# Minibinder mutations against a carboxypeptidase regulatory-like domain-containing protein

The target was a bacterial carboxypeptidase regulatory-like domain-containing protein.

Target sequence: MPSQPPASLVVDGPLPDQLAMGLVVIRYRAENLRIVPVYGPAALDVSPRIGHIHVTVDDAPWHWADGSGDPLIIQGLPPGPHKVLVQLADPTHKVIDSKTVDLVITTQGGHH

Starting binder sequence: SNDPTILRVEVIRIRKGPDGNPERDDRIVIVTLRQKDGRIVTIIFIMRGPARRYRVEVDEDDGRLFLTVTPLQ

Computed backbone of the complex, before any changes:
């Protein structure tokens, strides 16, 4: 009865207090996979499984990798709606799962 | 090209963290980028572990551009 549970990505909505200040802070975790900054095909042999995430803002033609496991922190998005795509990847950057976070940057908080 | 331009990379050690260990505590790596359309975005990484220096690169793999932060010894 061999089976391994599939790896999956869990991404929270942005922290509301930070968002109100224009700072995007997004917590995430992986199920059945450890998030670590280790890459390359030899890392596919590691057990339990390891990987990292890739993050794209607003469908930009570039993205970044993050293997820290700590929250995503993004500053400088202009007011208005934004989309943050978070993709769980194996050490060779093959995508395993993905989630999209929709958020809105406001200018409310300039005069606390 | 659609490559972002890295304007600035800063590495800041948190003098006091919840863990209280400056040798292995948080480093904040702040990468400021200019996109092709002129917009500025800042990405902030919390980096744990013993490394005190980092390399920030824009890499290409299979036609896709991505930024990486790599600890150095």
């Amino acid at each position: 009865m061999p089976s391994q549970p599939p790896a999956s990505l869990v991404v929270d909505g942005p922290l509301p207090d930070q968002l109100a200040m224009g700072l995007v802070v997004i917590r995430y975790r992986a199920e059945n996979l450890r998030i670590v900054p280790v890459y390359g095909p030899a890392a596919l042999d590691v057990s339990p499984r390891i990987g990292h995430i890739h993050v794209t803002v607003d469908d930009a033609p570039w993205h970044w990798a993050d293997g820290s496991g700590d929250p995503l922190i993004i500053q400088g998005l202009p007011p208005g709606p934004h989309k943050v795509l978070v993709q769980l990847a194996d050490p060779t950057h093959k995508v395993i799962d993905s989630k999209t976070v929709d958020l809105v940057i406001t200018t409310q908080g300039g005069h606390h | 090209s659609n490559d972002p331009t890295i304007l600035r990379v800063e590495v800041i050690r948190i003098r006091k963290g919840p863990d209280g260990n400056p040798e292995r505590d948080d480093r904040i790596v702040i990468v400021t980028l200019r996109q092709k359309d002129g917009r500025i975005v800042t990405i902030i990484f919390i980096m744990r572990g013993p490394a005190r220096r980092y390399r920030v690169e824009v890499d290409e793999d299979d036609g896709r551009l991505f930024l990486t932060v790599t600890p150095l010894q």

Every structure and change in binding described here was predicted by computation, not measured.

## Candidate 1: Q35R and F66V

Binder Q35, on strand 2, grazed target W62, while F66, on strand 5, lay against target H54, H63, A65 and H93. With both mutations, predicted affinity fell sharply. No reliable binding pose emerged, so the effects of the added charge and the smaller side chain could not be separated.

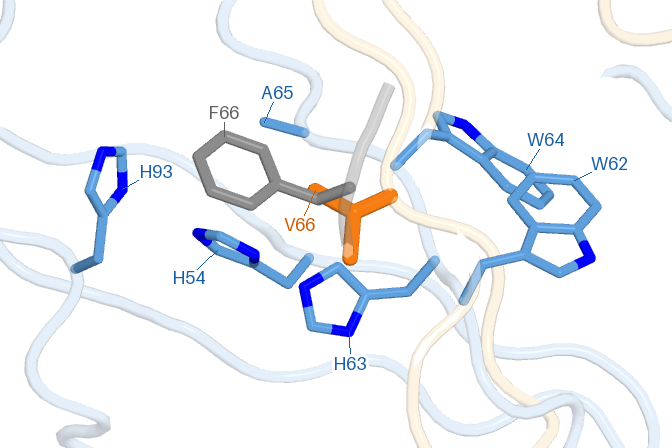
F66V overlaid on the earlier pose, with the old side chain gray, the new one orange, and target residues including H54, H63 and H93 blue. Each close-up shows one of several predicted models, with close polar atoms joined by dashes; only those that persist from model to model count as bonds in the text.

## Candidate 2: Q35M and F45Y

Methionine replaced binder Q35 beside target W62, and a hydroxyl was added to F45, a strand 3 residue resting on target W64 and D66. This candidate ranked far lower than the start and could not be placed confidently. Burying a hydroxyl may have been costly, though Q35M could also have been responsible.

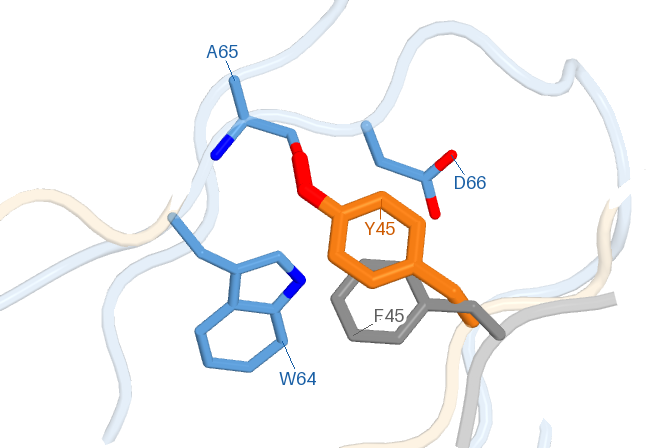
F45Y beside target W64, A65 and D66.

## Candidate 3: I44V and L65Y

Binder I44, on strand 3, met target I73 through both packing and a backbone hydrogen bond. L65, on strand 5, touched target W62 and bonded to the backbone of target H63. Predicted affinity decreased, and the pose was uncertain. Either lost packing at 44 or excess bulk at 65 could account for that.

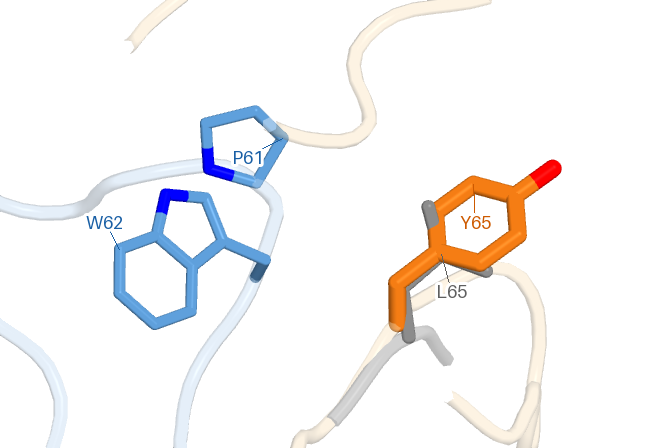
L65Y with target P61 and W62.

## Candidate 4: F45I

Isoleucine replaced the binder ring that lay on target W64 and D66. The mutation was predicted to weaken binding. There was no dependable complex to inspect, but a shorter, branched side chain probably covered the tryptophan less well than phenylalanine's flat ring.

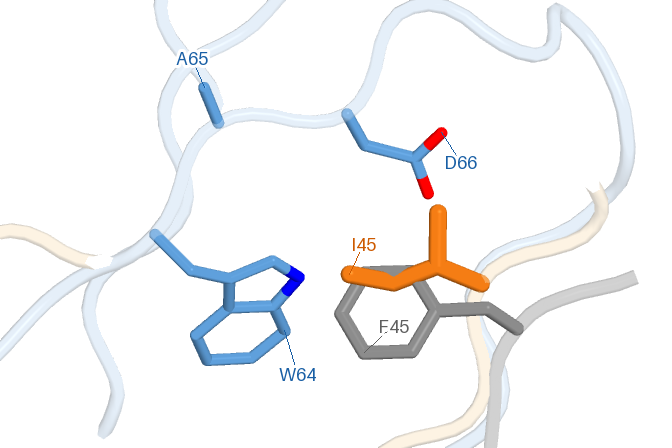
F45I near target W64, A65 and D66.

## Candidate 5: V41Q and I46Y

On binder strand 3, V41 contacted target W62, and I46 contacted target D70 and I73. Mutating both lowered predicted affinity greatly and left the binding mode unresolved. Each mutation put a larger, more polar group where a compact hydrocarbon had been, so either might have spoiled the fit.

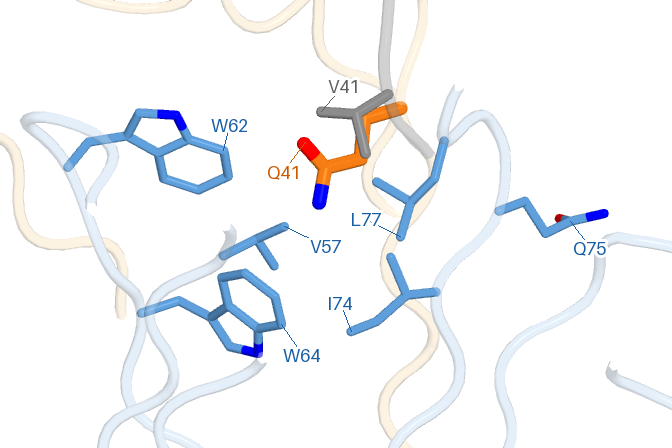
V41Q among target W62, W64, I74 and L77.

## Candidate 6: L33K and R39K

Lysines replaced binder L33, which leaned on target W62 from strand 2, and R39, which brushed target P78 from strand 3. The pair ranked much lower, with no convincing pose. I suspected the charge introduced beside the tryptophan more than the conservative R39K, but neither was tested alone.

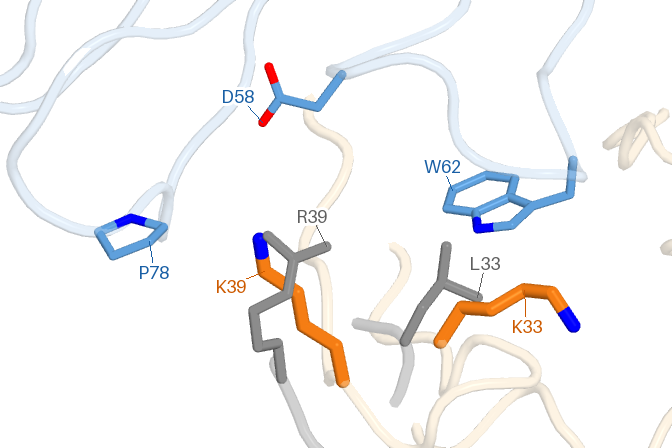
L33K and R39K overlaid on the earlier pose, with target D58, W62 and P78.

## Candidate 7: R48M and L65V

Binder R48, on strand 3, formed a salt bridge with target D70, and L65 sat against target W62. Predicted affinity dropped steeply, and the complex was poorly defined. Methionine cannot keep a salt bridge, which offered one explanation, although shortening residue 65 may have contributed.

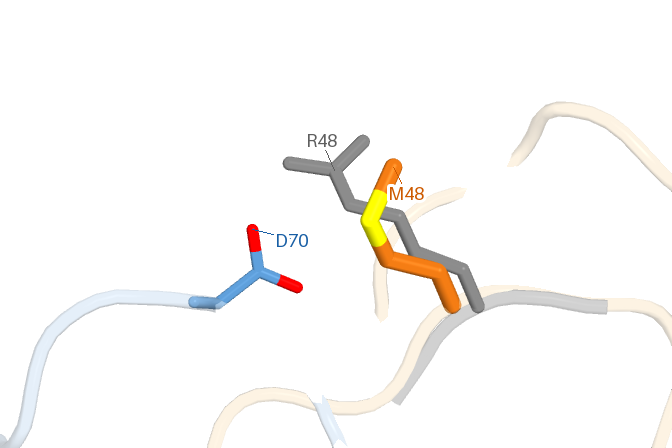
R48M overlaid on the earlier pose beside target D70.

## Candidate 8: I43W and F45I

Binder I43, on strand 3, touched both target tryptophans, W62 and W64, and its neighbor F45 shared W64. The combination was predicted to weaken binding severely and gave no trustworthy pose. Since F45I alone had cost less, I43W seemed to add a penalty, perhaps by crowding the target's rings.

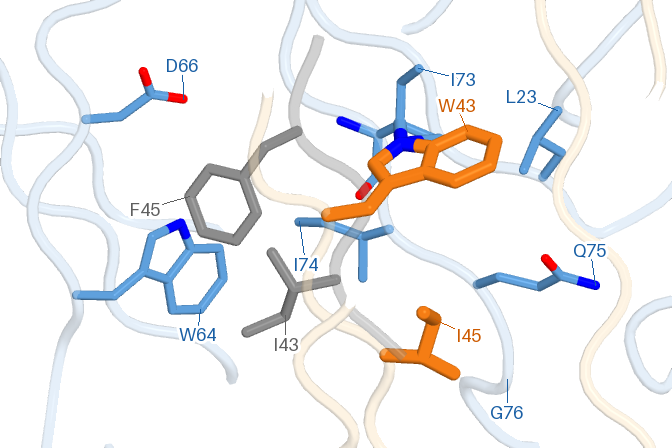
I43W and F45I with target W64, D66, I73 and I74.

## Candidate 9: I43V and L67W

Here binder I43, against target W62 and W64, was shortened. Tryptophan replaced L67, on strand 5, which touched target W64 and made backbone hydrogen bonds to target H63 and A65. Predicted affinity decreased greatly, and no clear pose remained. Any room freed at 43 apparently failed to compensate for the bulk at 67.

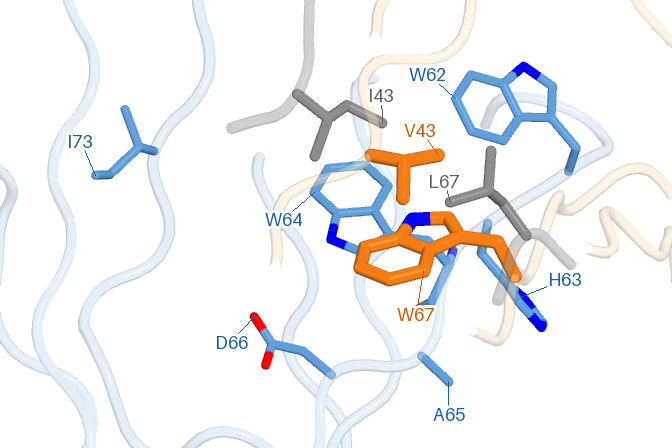
L67W and I43V overlaid on the earlier pose, with target W62, H63, W64 and A65.

## Candidate 10: T42S and I43W

Binder T42 paired its backbone with target Q75, next to I43 on the target's tryptophans. This candidate ranked far lower and had no reliable placement. Serine can make the same backbone bond, so I43W, now present in two losses, was the likelier cause, though serine also favors a strand less than threonine does.

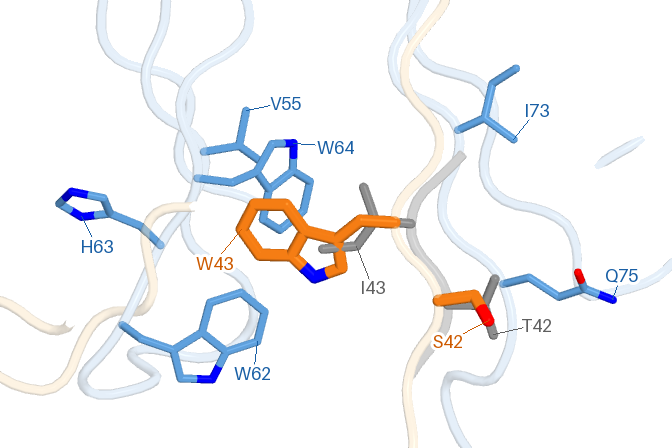
I43W and T42S overlaid on the earlier pose, with target W62, W64, I73 and Q75.

## Candidate 11: L67W

Binder L67, beside target W64, now became tryptophan with I43 intact. Predicted affinity fell steeply, showing that this mutation sufficed for a large loss. The pose was again uncertain, but an oversized ring could plausibly have disturbed the backbone pairing with target H63 and A65.

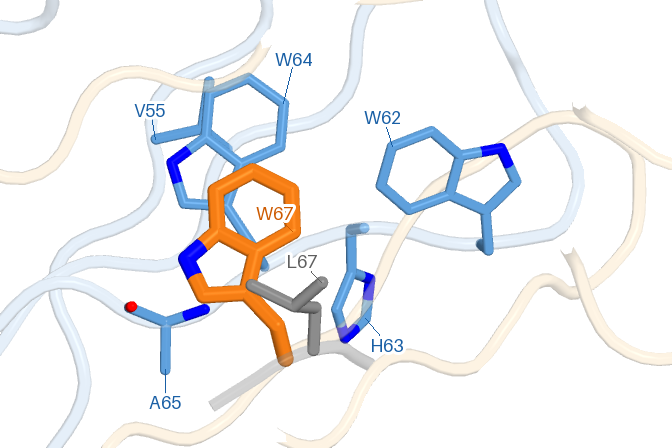
L67W overlaid on the earlier pose, with target W62, H63, W64 and A65.

## Candidate 12: F66L

Leucine replaced the binder phenylalanine lying against target H54, H63, A65 and H93. Predicted affinity rose, and this candidate displaced the start as the running best.

L66 kept all those partners and added target W64. Elsewhere, binder Q35 settled onto target W62, and binder D61 reached target H93. A smaller, flexible hydrophobic side chain probably fitted among the histidines more easily, letting the neighboring surfaces close up.

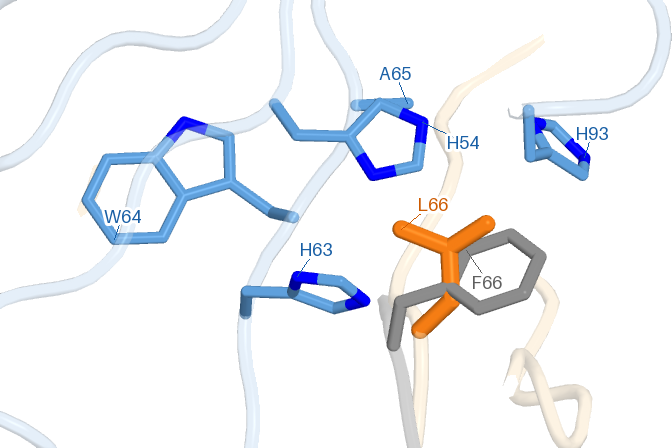
F66L among target H54, H63, W64, A65 and H93.

## Candidate 13: P4Q and L66I

Binder P4 rested on target W62 from an N-terminal loop, and L66 occupied the patch around target H54, H63 and H93. The mutant ranked far below the running best, without a credible pose. Isoleucine, like the earlier valine, branches close to the backbone and may have suited position 66 poorly, but each came with a second mutation.

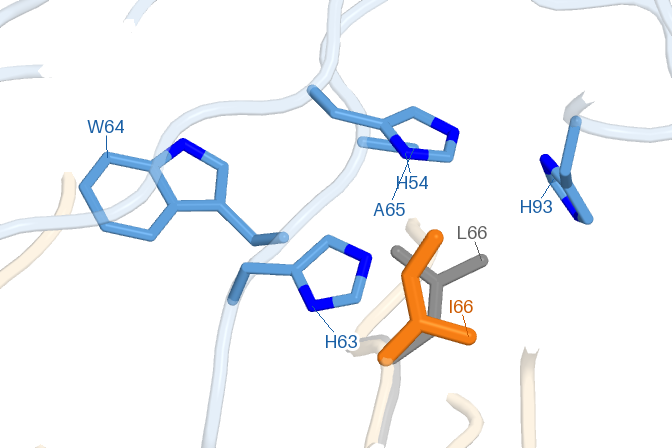
L66I with target H54, H63, W64, A65 and H93.

## Candidate 14: I44L and L65I

Binder I44, on target I73, and L65, on target W62, were each exchanged for an isomer. Predicted affinity was essentially unchanged, and neither mutation was kept. Both residues preserved their contacts, and I65 added a backbone hydrogen bond to target P61. These positions seemed to tolerate a different hydrocarbon shape, unless opposing effects cancelled.

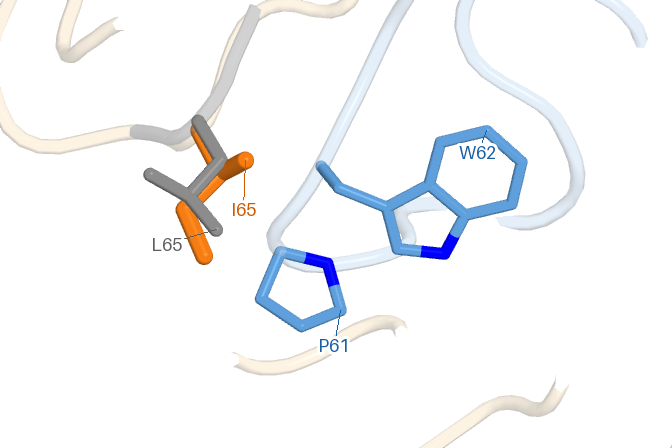
L65I beside target P61 and W62.

## Candidate 15: P4W and T70Y

Aromatic residues replaced binder P4, against target W62, and T70, on strand 5, which only skimmed target Y39. The result was a large decrease in predicted affinity.

W4 still touched target W62, and binder Y70 and T68 both packed against target Y39. However, binder Q35 and V41 lost target W62, and binder T42 lost its packing on target Q75. The larger rings may have shifted the binder, trading central contacts for peripheral ones.

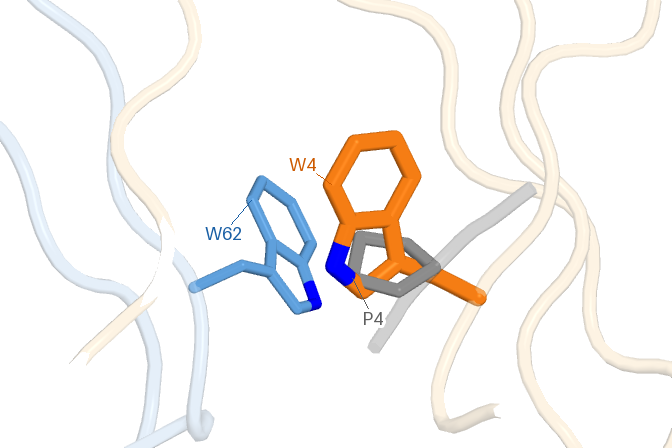
P4W next to target W62.

## Candidate 16: V41T and D61S

Binder V41 lay on target W62, while D61, on strand 4, touched target H93. Together the mutations were predicted to weaken binding greatly, and the pose became unreliable. Threonine is nearly valine's shape, so, as with V41Q, polarity at 41 was a suspect. Losing the aspartate could also have mattered.

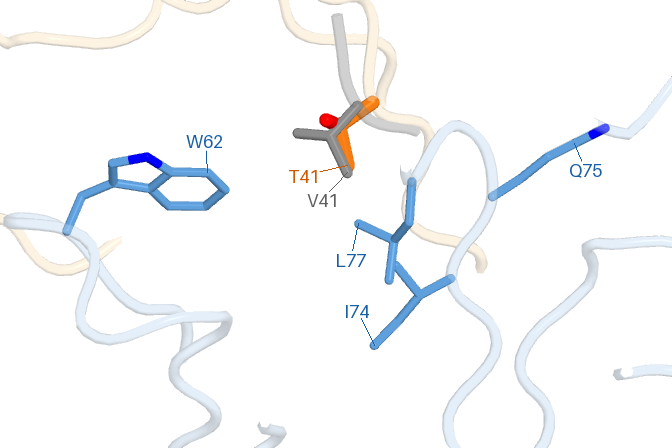
V41T with target W62, I74, Q75 and L77.

## Candidate 17: V41L and L65P

Binder V41 and L65 both contacted target W62, with L65 also bonding to the backbone of target H63. Predicted affinity increased greatly, and both mutations joined F66L in the running best.

L41 kept target W62 and extended to target I74 and L77, while binder L67 gained contact with W62. P65 preserved the packing and the backbone bond, as proline can still accept a hydrogen bond through its carbonyl. Leucine probably filled a hydrophobic space more completely, and proline may have stiffened the backbone, but their contributions were not separated.

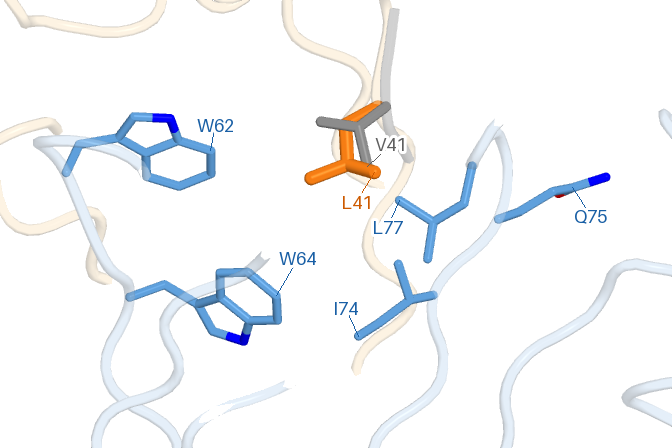
V41L among target W62, W64, I74, Q75 and L77.

## Candidate 18: I28L

Binder I28, on strand 2, had no persistent contact with the target. The candidate ranked about level with the running best and was not carried forward. Leucine made no lasting contact either, consistent with a conservative swap outside the interface.

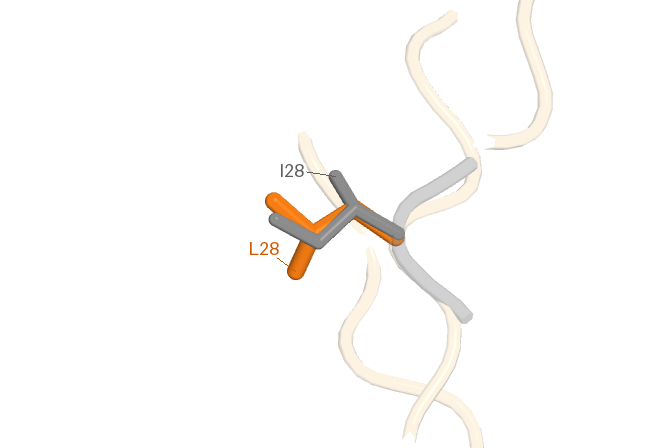
I28L, with no target residue near enough to be drawn.

## Candidate 19: D26V and K36P

Neither binder D26, on strand 2, nor K36, in the following loop, touched the target consistently. Predicted affinity rose, and both mutations were kept.

P36 now packed against target P61 and W62, V26 stayed out of contact, and binder F45 lost target D66. Proline may have helped through its new packing or by steadying the loop, while valine may have stabilized the strand. The gain could be assigned only to the pair.

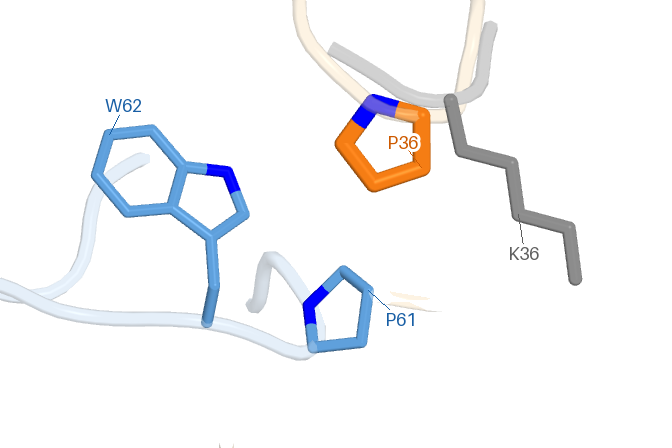
K36P beside target P61 and W62.

## The design with D26V, K36P, V41L, L65P and F66L

Candidate 19 was the best overall, ranking far higher than the start, with a confidently predicted interface.

Final binder sequence: SNDPTILRVEVIRIRKGPDGNPERDVRIVIVTLRQPDGRILTIIFIMRGPARRYRVEVDEDDGRPLLTVTPLQ

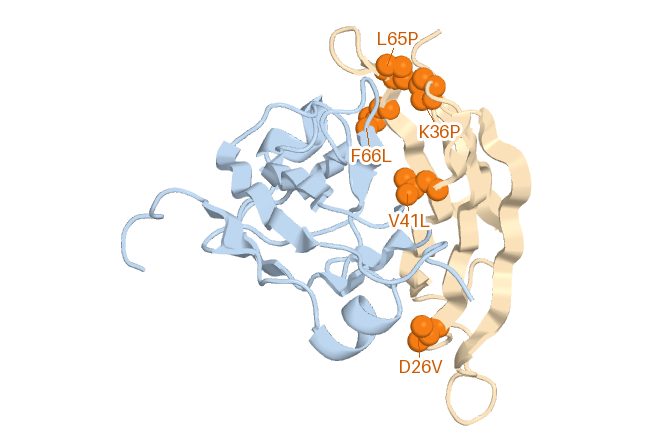
The whole final complex, with the target pale blue, the binder pale orange and side chains that differ from the start as orange spheres.

## What the predictions favored

The predictions favored a binder that paired backbones with the target along two strands: binder T42 and I44 with target Q75 and I73, and binder P65 and L67 with target H63 and A65. Around that framework, mostly nonpolar side chains covered the two target tryptophans. Binder P4, L33, Q35, P36, L41 and P65 met W62, F45 met W64, and I43 and L67 touched both.

Moderate size generally served best. Leucine was preferred to phenylalanine at binder position 66, and leucine at 41 was favored together with proline at 65, as was proline at 36 with valine at 26. Position 45 did better with phenylalanine than isoleucine, and the best design retained the salt bridge from binder R48 to target D70.

The clearest thing to avoid was tryptophan at binder position 67, followed by tryptophan at 43. Paired mutations also argued, less directly, against polar residues at 33 and 41, valine or isoleucine at 66, and replacing P4 or R48.